Substitutions in a nanobody designed against a MafI family immunity protein

The target was a MafI family immunity protein from Pseudomonadota.

Target sequence: MQYLDEKIKEFGGLFKDRLDNDLLQDAIYYVDCNERGLAFETICDQISEYEVPITKEEYDIAISICNELKMDVNDISIKHMSDLITD

Starting nanobody, numbered sequentially along the chain: QWQLVESGGGLVQAGGSLRLSCTASGFTFSSYSVGWYRQTAGNEREWVAAIMRNGLLPYADSVKGRFTISRDNAKNTVYLQMNSLKPEDTAVYYCAAVVPLSPNTLEYEIYWGQGTPVTVSS

Co-folded model of the target and the binder:
Amino acid sequence: MQYLDEKIKEFGGLFKDRLDNDLLQDAIYYVDCNERGLAFETICDQISEYEVPITKEEYDIAISICNELKMDVNDISIKHMSDLITD
Amino acid sequence: QWQLVESGGGLVQAGGSLRLSCTASGFTFSSYSVGWYRQTAGNEREWVAAIMRNGLLPYADSVKGRFTISRDNAKNTVYLQMNSLKPEDTAVYYCAAVVPLSPNTLEYEIYWGQGTPVTVSS
């Protein structure tokens, strides 16, 4: 639980120069308000929406979090992120 | 210059209801995530409910179904409707606004009100 919360916050932090900072701050606060799933979904949806280039390592972290949250890895944003890997 | 002023606390019998209010001055509440916290003697402040900037209204598990958070933007005021109160709800209740610490970090700070005490007698 607490480890997963920190993992989600750290994941969001990877994108502070690639995504909107107000959105990322909101997502970090969602974790503190019993909404870790929404926090992760928010980050992934924005990566997908703005077609943010990511690394394979970043994608693997996202899949790891998705599995820990028991979320559907076939979610449209998660699947789209596999197309955004540029390394 | 920024102020948050809570009101509406008091003594109530178990099973009763109270409505807390929090009025902001010096800033516009709707520009921030806002929330309610509570604190019992000897313990850390505990998050209770929030209004997120995207309109989501999350609640702590201990209050879901009994408490409702709402906002009146014209009055720059946030409310906490507390129904089916239990002695365990006895605490000082604090209004809070979540404020970005710096544009270069993802850290935030919480601006607190003075607190309003609530006592639920059995």
């Amino acid at each position: 639980m607490q480890y997963l919360d920190e993992k989600i916050k750290e994941f969001g932090g990877l994108f502070k120069d690639r995504l909107d900072n107000d959105l990322l701050q909101d997502a970090i606060y969602y974790v503190d308000c019993n909404e870790r799933g929404l926090a992760f979904e928010t980050i992934c949806d924005q990566i997908s929406e703005y077609e943010v280039p990511i690394t394979k390592e970043e994608y693997d972290i996202a899949i790891s979090i998705c599995n820990e949250l028991k979320m559907d890895v076939n979610d449209i944003s998660i699947k789209h992120m596999s197309d955004l890997i540029t390394d | 210059q920024w102020q948050l002023v809570e009101s509406g606390g008091g003594l109530v019998q178990a099973g009763g209801s109270l409505r807390l209010s929090c009025t902001a001055s010096g800033f516009t509440f709707s520009s921030y995530s806002v929330g309610w916290y509570r604190q019992t003697a000897g313990n850390e402040r505990e998050w209770v409910a929030a209004i997120m900037r995207n309109g989501l209204l999350p609640y702590a598990d201990s209050v879901k179904g009994r408490f409702t958070i709402s906002r009146d933007n014209a009055k720059n005021t946030v409310y906490l409707q507390m129904n089916s109160l239990k002695p365990e709800d006895t605490a000082v209740y604090y209004c809070a606004a979540v404020v970005p610490l710096s544009p270069n970090t993802l850290e935030y700070e919480i601006y607190w009100g003075q607190g309003t005490p609530v006592t639920v007698s059995s």

All structures and effects on binding described here were computed, and none was measured.

The first candidate changed Pro100 to Lys in the nanobody's CDR3 loop, where the proline rested against target Gln25. Binding was predicted to stay about the same, so the starting design remained the current lead. The lysine kept that contact and formed a salt bridge with target Asp22, but binder Arg53 lost its hydrogen bond to the Asp22 backbone. The gain and loss may have cancelled.

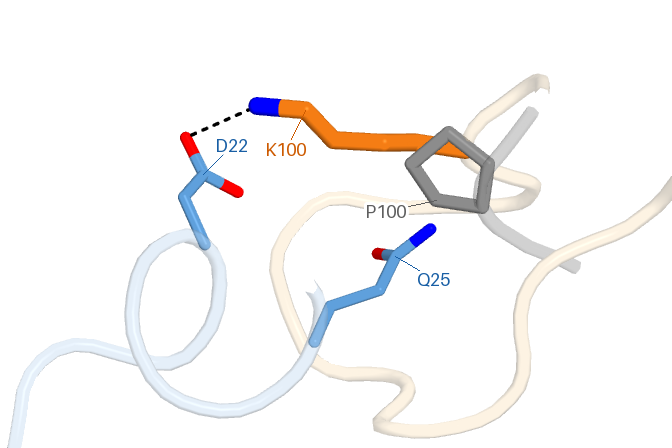
Pro100 to Lys, with the old side chain in gray, the new one in orange, and target Asp22 and Gln25 in blue. Each close-up shows one of several predicted models, with close polar atoms joined by dashes; the discussion ignores those that don't recur across predictions.

Tyr108, also in CDR3, lay against target Tyr29 and hydrogen-bonded to target Asp32. Changing Tyr108 to Lys was predicted to diminish binding greatly, and the candidate could not be placed reliably on the target. Although lysine could in principle pair with the aspartate, its flexible chain probably could not replace the packing of an aromatic ring.

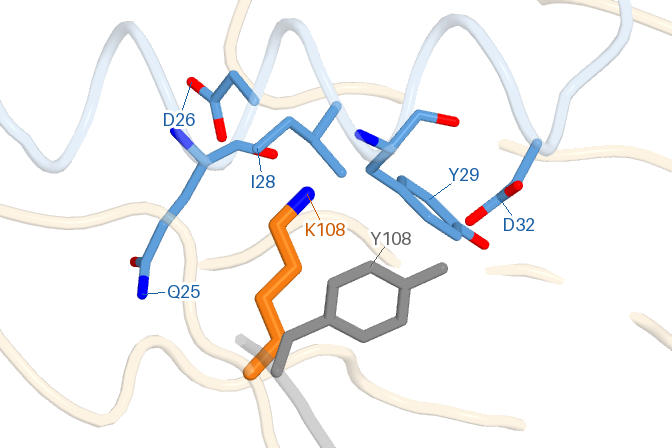
Tyr108 to Lys, overlaid on the earlier design's pose, with target Ile28, Tyr29 and Asp32.

Pro100 to Thr replaced the ring beside target Gln25 with a small polar side chain. Predicted binding was essentially unchanged. The threonine only grazed Gln25, which suggested that the starting design depended little on this packing.

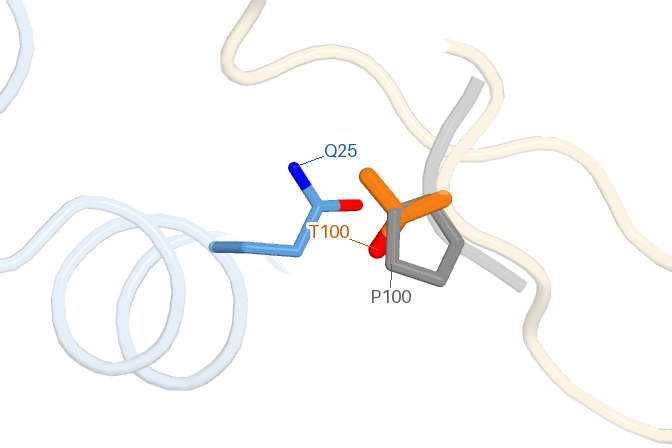
Pro100 to Thr beside target Gln25.

In CDR2, Asn54 to Val altered a residue that hydrogen-bonded to target Tyr30. This substitution was predicted to diminish binding. No dependable model of the complex emerged, but valine has no polar side-chain group, so loss of the hydrogen bond was a plausible cause.

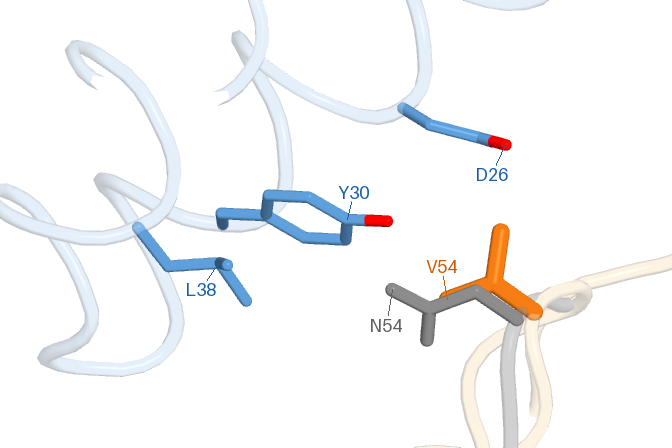
Asn54 to Val with target Asp26, Tyr30 and Leu38.

The next candidate changed Val98 to Gln, at a CDR3 position in contact with target Tyr29. It was predicted to diminish binding, and its placement on the target was uncertain. A compact nonpolar side chain probably suited the tyrosine ring better than a longer one ending in an amide.

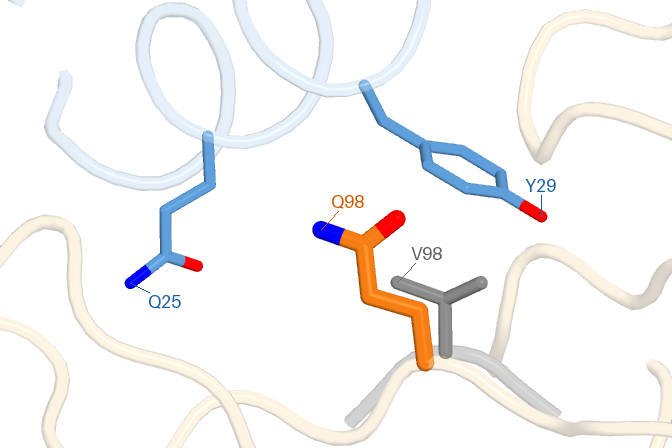
Val98 to Gln near target Gln25 and Tyr29.

Asn104 in CDR3 made only glancing contact with target Lys16. With Asn104 to Tyr, predicted binding held roughly steady. The tyrosine merely brushed target Lys16 and Asn21, so the larger side chain apparently found little surface to bury.

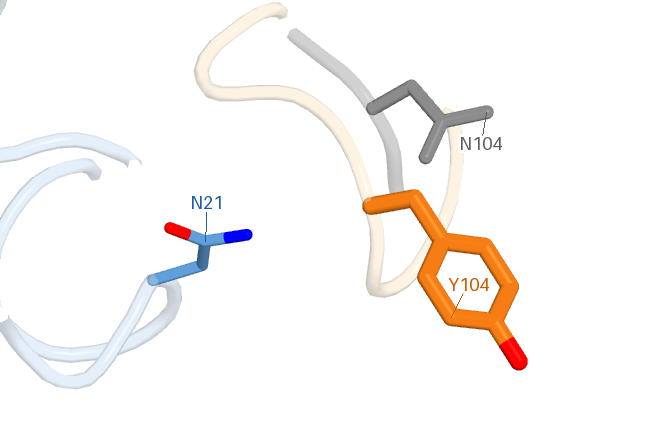
Asn104 to Tyr near target Asn21.

Pro58 to Leu changed a CDR2 residue that sat against target Glu35. The substitution was predicted to boost binding, and this candidate became the current lead. The leucine reached Tyr30 and Cys33 on the target helix. An aromatic ring and a cysteine offer a largely nonpolar surface, which leucine probably covered better than the short proline ring could.

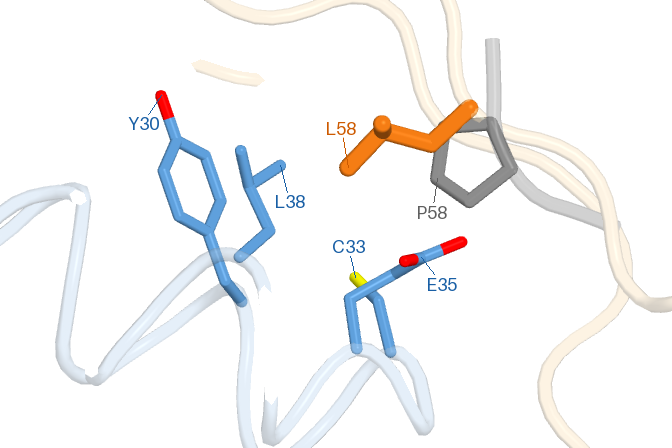
Pro58 to Leu among target Tyr30, Cys33, Glu35 and Leu38.

In the current lead, binder Asn104 made a backbone hydrogen bond to target Lys16. Asn104 to Gly had no appreciable effect on predicted binding and was not kept. The glycine just skimmed target Asn21, and binder Leu106 lost contact with target Gln25. Since both tyrosine and glycine were tolerated, the side chain at position 104 seemed to matter little.

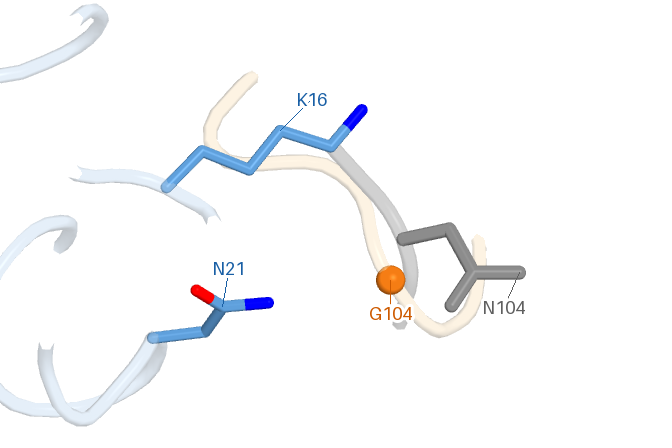
Asn104 to Gly with target Lys16 and Asn21.

Binder Pro100 still leaned on target Gln25 when Pro100 to Leu was tried. The change was predicted to diminish binding. Leucine preserved the contact, and binder Leu58 and Leu106 gained contacts with target Glu35 and Lys16, respectively. However, Gln25 lost both its hydrogen bond to the backbone of binder Thr105 and its packing with Leu106. The cost therefore seemed to come from a shift farther along CDR3.

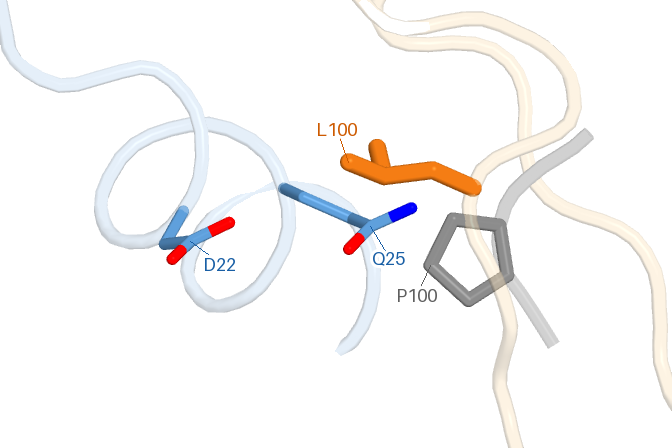
Pro100 to Leu beside target Asp22 and Gln25.

Pro100 to Thr, at the same contact with target Gln25, was then repeated with Leu58 present. Here it was predicted to diminish binding. The threonine touched and hydrogen-bonded to Gln25, and the backbone of binder Leu106 bonded to it too, yet the Thr105 backbone bond and the Leu106 packing were again lost. Proline, which restricts backbone rotation, may have helped hold the loop in this lead. The contacts did not fully explain why the starting design had tolerated the same substitution.

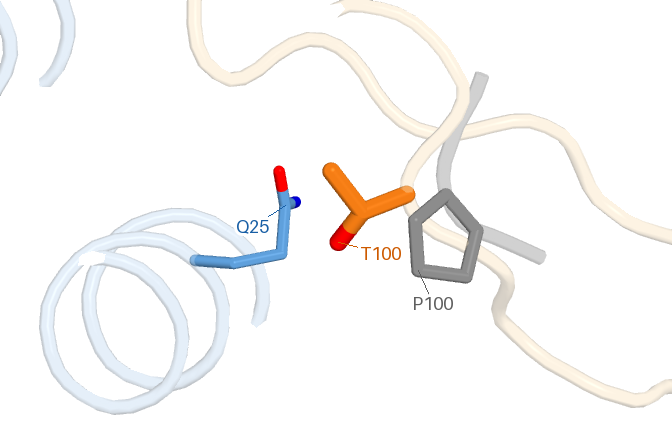
Pro100 to Thr with target Gln25.

Tyr59 to His altered a CDR2 residue in marginal contact with target Glu35. Binding was predicted to remain much as before, and the current lead stood. The histidine had no lasting contact with the target, consistent with a position at the margin of the interface.

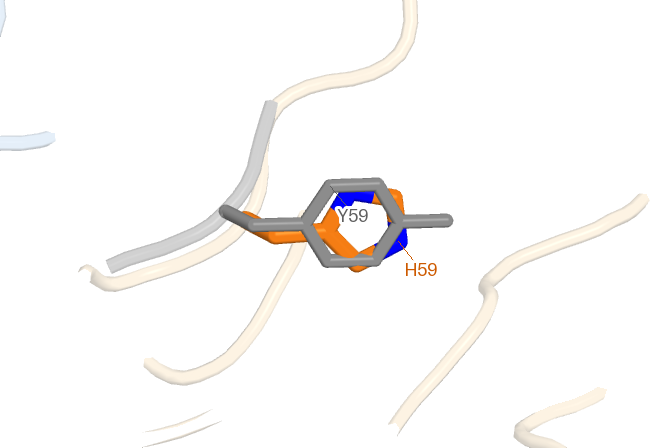
Tyr59 to His, with no target residue near enough to be drawn.

Thr105 to Ser removed a methyl group from the CDR3 residue whose backbone hydrogen-bonded to target Gln25. Predicted to boost binding, it joined Leu58 in the current lead. Serine kept the backbone bond. Elsewhere in the binder, the Pro103 backbone gained a hydrogen bond to target Gln25, Asn104 gained one to target Asn21, and Ser33 met target Tyr29, while Leu106 left target Ile28. The unbranched side chain may have let the loop settle more favorably along the helix.

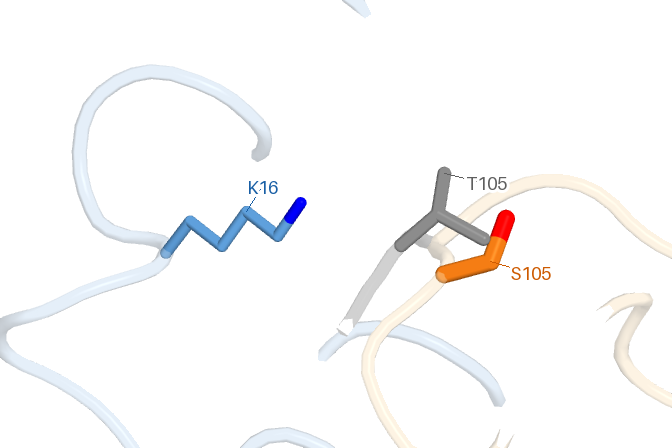
Thr105 to Ser near target Lys16.

Binder Leu58 now touched target Tyr30, Cys33 and Glu35, and the next candidate changed Leu58 to Lys. This was predicted to diminish binding sharply. The lysine formed a salt bridge with Glu35 but gave up Tyr30 and Cys33. Binder Met52 also lost contact with target Asp26, and binder Asn104 lost its bond to target Asn21. An ion pair was apparently poor compensation for the nonpolar packing.

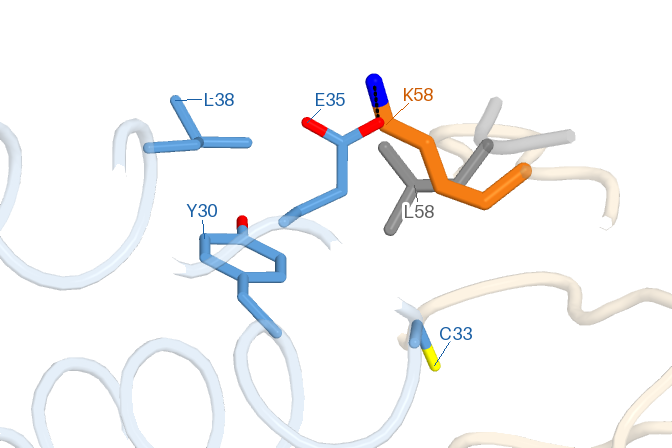
Leu58 to Lys among target Tyr30, Cys33, Glu35 and Leu38.

Arg53 in CDR2 lay against target Asp22 and Asp26, formed salt bridges with both, and hydrogen-bonded to the Asp22 backbone and to target Gln25. Arg53 to Tyr was predicted to diminish binding by a wide margin. Of these interactions, tyrosine retained only the packing against Asp22, and binder Pro103 lost its backbone bond to Gln25. New contacts from binder Ser33 and Leu106 did not make up the difference. The acidic patch probably needed the positive charge and hydrogen bond donors that arginine supplied.

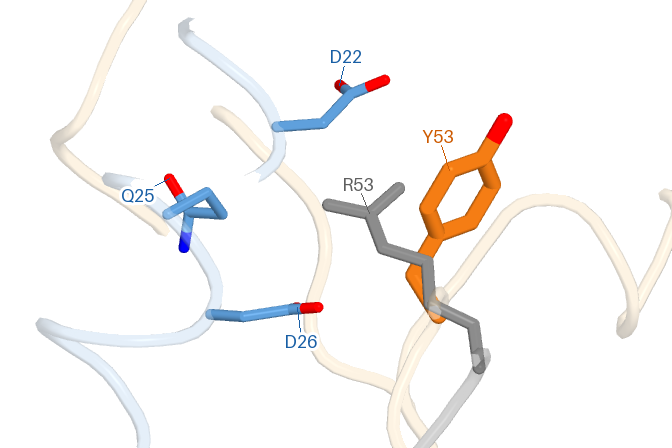
Arg53 to Tyr with target Asp22, Gln25 and Asp26.

Tyr108 to Arg returned to the CDR3 ring that touched target Tyr29 and bonded to target Asp32. The substitution was predicted to diminish binding severely, and no trustworthy bound arrangement was found. Together with the lysine result, this suggested that a positive charge near Asp32 could not stand in for the tyrosine, although neither candidate separated the role of the ring from that of its hydroxyl.

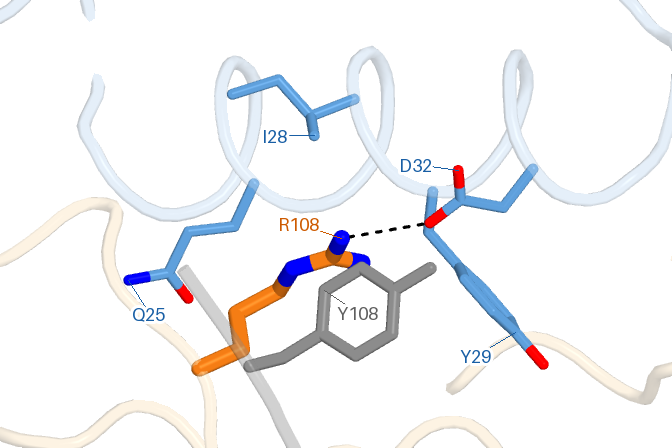
Tyr108 to Arg with target Gln25, Ile28, Tyr29 and Asp32.

Met52 in CDR2 stretched across target Asp26, Tyr29 and Tyr30. Changing Met52 to Pro was predicted to diminish binding. Proline reached only Tyr30, although binder Ala50 now met Tyr29 and binder Asn54 bonded to Tyr30. Methionine's long, flexible side chain probably fitted the two tyrosines better, and proline may also have strained the backbone.

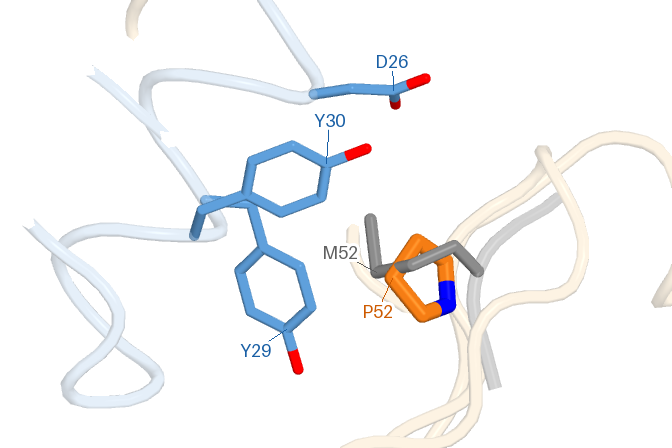
Met52 to Pro beside target Asp26, Tyr29 and Tyr30.

Leu58 to Tyr put an aromatic ring at the binder position touching target Tyr30, Cys33 and Glu35. It was predicted to diminish binding greatly. The modelled complex was too uncertain for contacts to be assigned, but the long, rigid side chain may have been too bulky for a site that accommodated leucine.

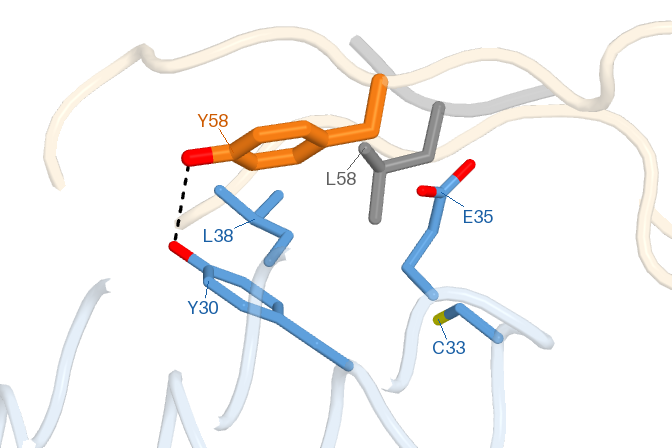
Leu58 to Tyr with target Tyr30, Cys33, Glu35 and Leu38.

Arg53 to Gly removed the binder side chain that engaged target Asp22, Gln25 and Asp26. This was predicted to diminish binding, though less than tyrosine had. Glycine made no stable target contact, and binder Pro103 and Asn104 lost hydrogen bonds, while Leu106 picked up target Lys16 and Asn21. Both replacements pointed to the value of the salt bridges, with tyrosine perhaps paying a further cost for its bulk.

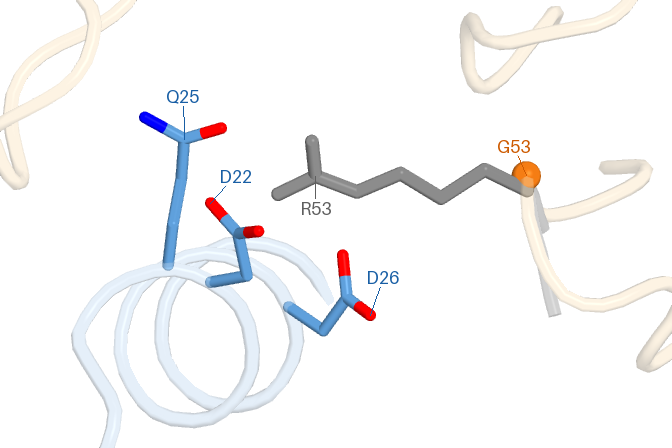
Arg53 to Gly near target Asp22, Gln25 and Asp26.

Ile110 to Leu moved a side-chain branch at a CDR3 position with no persistent target contact. The substitution was predicted to boost binding and was carried into the current lead. Leucine only lightly touched target Tyr29. Binder Ala50 gained contact with that tyrosine as binder Ser33 lost it, and binder Leu106 reached target Lys16. A subtle repacking around Tyr29 was possible, but the contacts gave no clear explanation.

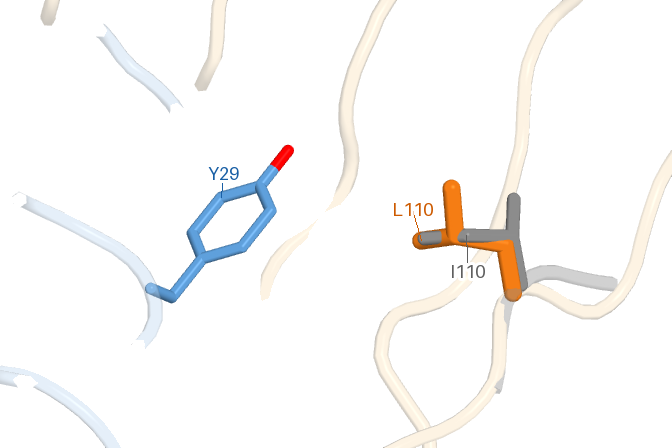
Ile110 to Leu near target Tyr29.

The best design overall combined Pro58 to Leu, Thr105 to Ser and Ile110 to Leu. Together these were predicted to boost binding greatly over the starting nanobody, and the interface was modelled with confidence.

Final sequence: QWQLVESGGGLVQAGGSLRLSCTASGFTFSSYSVGWYRQTAGNEREWVAAIMRNGLLLYADSVKGRFTISRDNAKNTVYLQMNSLKPEDTAVYYCAAVVPLSPNSLEYELYWGQGTPVTVSS

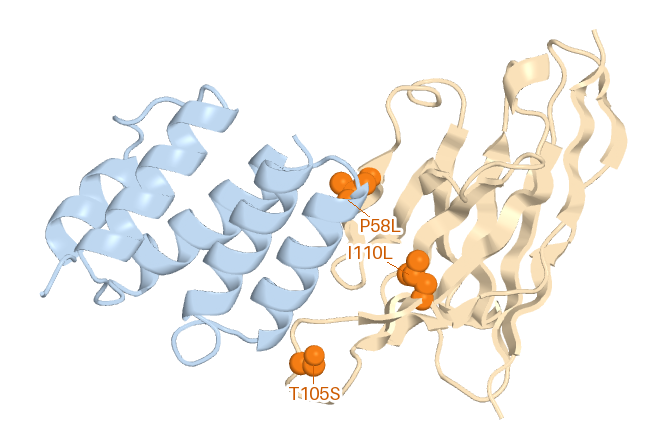
The whole final complex, with the target in pale blue, the nanobody in pale orange, and the substituted Leu58, Ser105 and Leu110 side chains as orange spheres.

The predictions favored a binder that matched both the polar and nonpolar parts of the target's helical surface from Asn21 to Cys33. The acidic pair Asp22 and Asp26 was best served by arginine at binder position 53. Around target Tyr29, Tyr30 and Cys33, the preferred binder residues were a long, flexible methionine at 52, a medium-sized aliphatic leucine at 58, a compact valine at 98, and a tyrosine at 108 that could both pack and hydrogen-bond to target Asp32. Polar asparagine was preferred to valine at 54. Binder Tyr37, Trp47, Ala50, Leu56 and Leu106 also contacted the target in the final model but were never varied.

In CDR3, the predictions favored keeping the backbone hydrogen bond from position 105 to target Gln25, with serine at 105, proline at 100 and leucine at 110. Binder positions 59 and 104 tolerated the replacements tried. The changes to avoid, by these predictions, were trading packing for charge at 58 or 108, placing a bulky ring at 53 or 58, introducing a longer polar side chain at 98, and shortening the side chains at 52 or 53.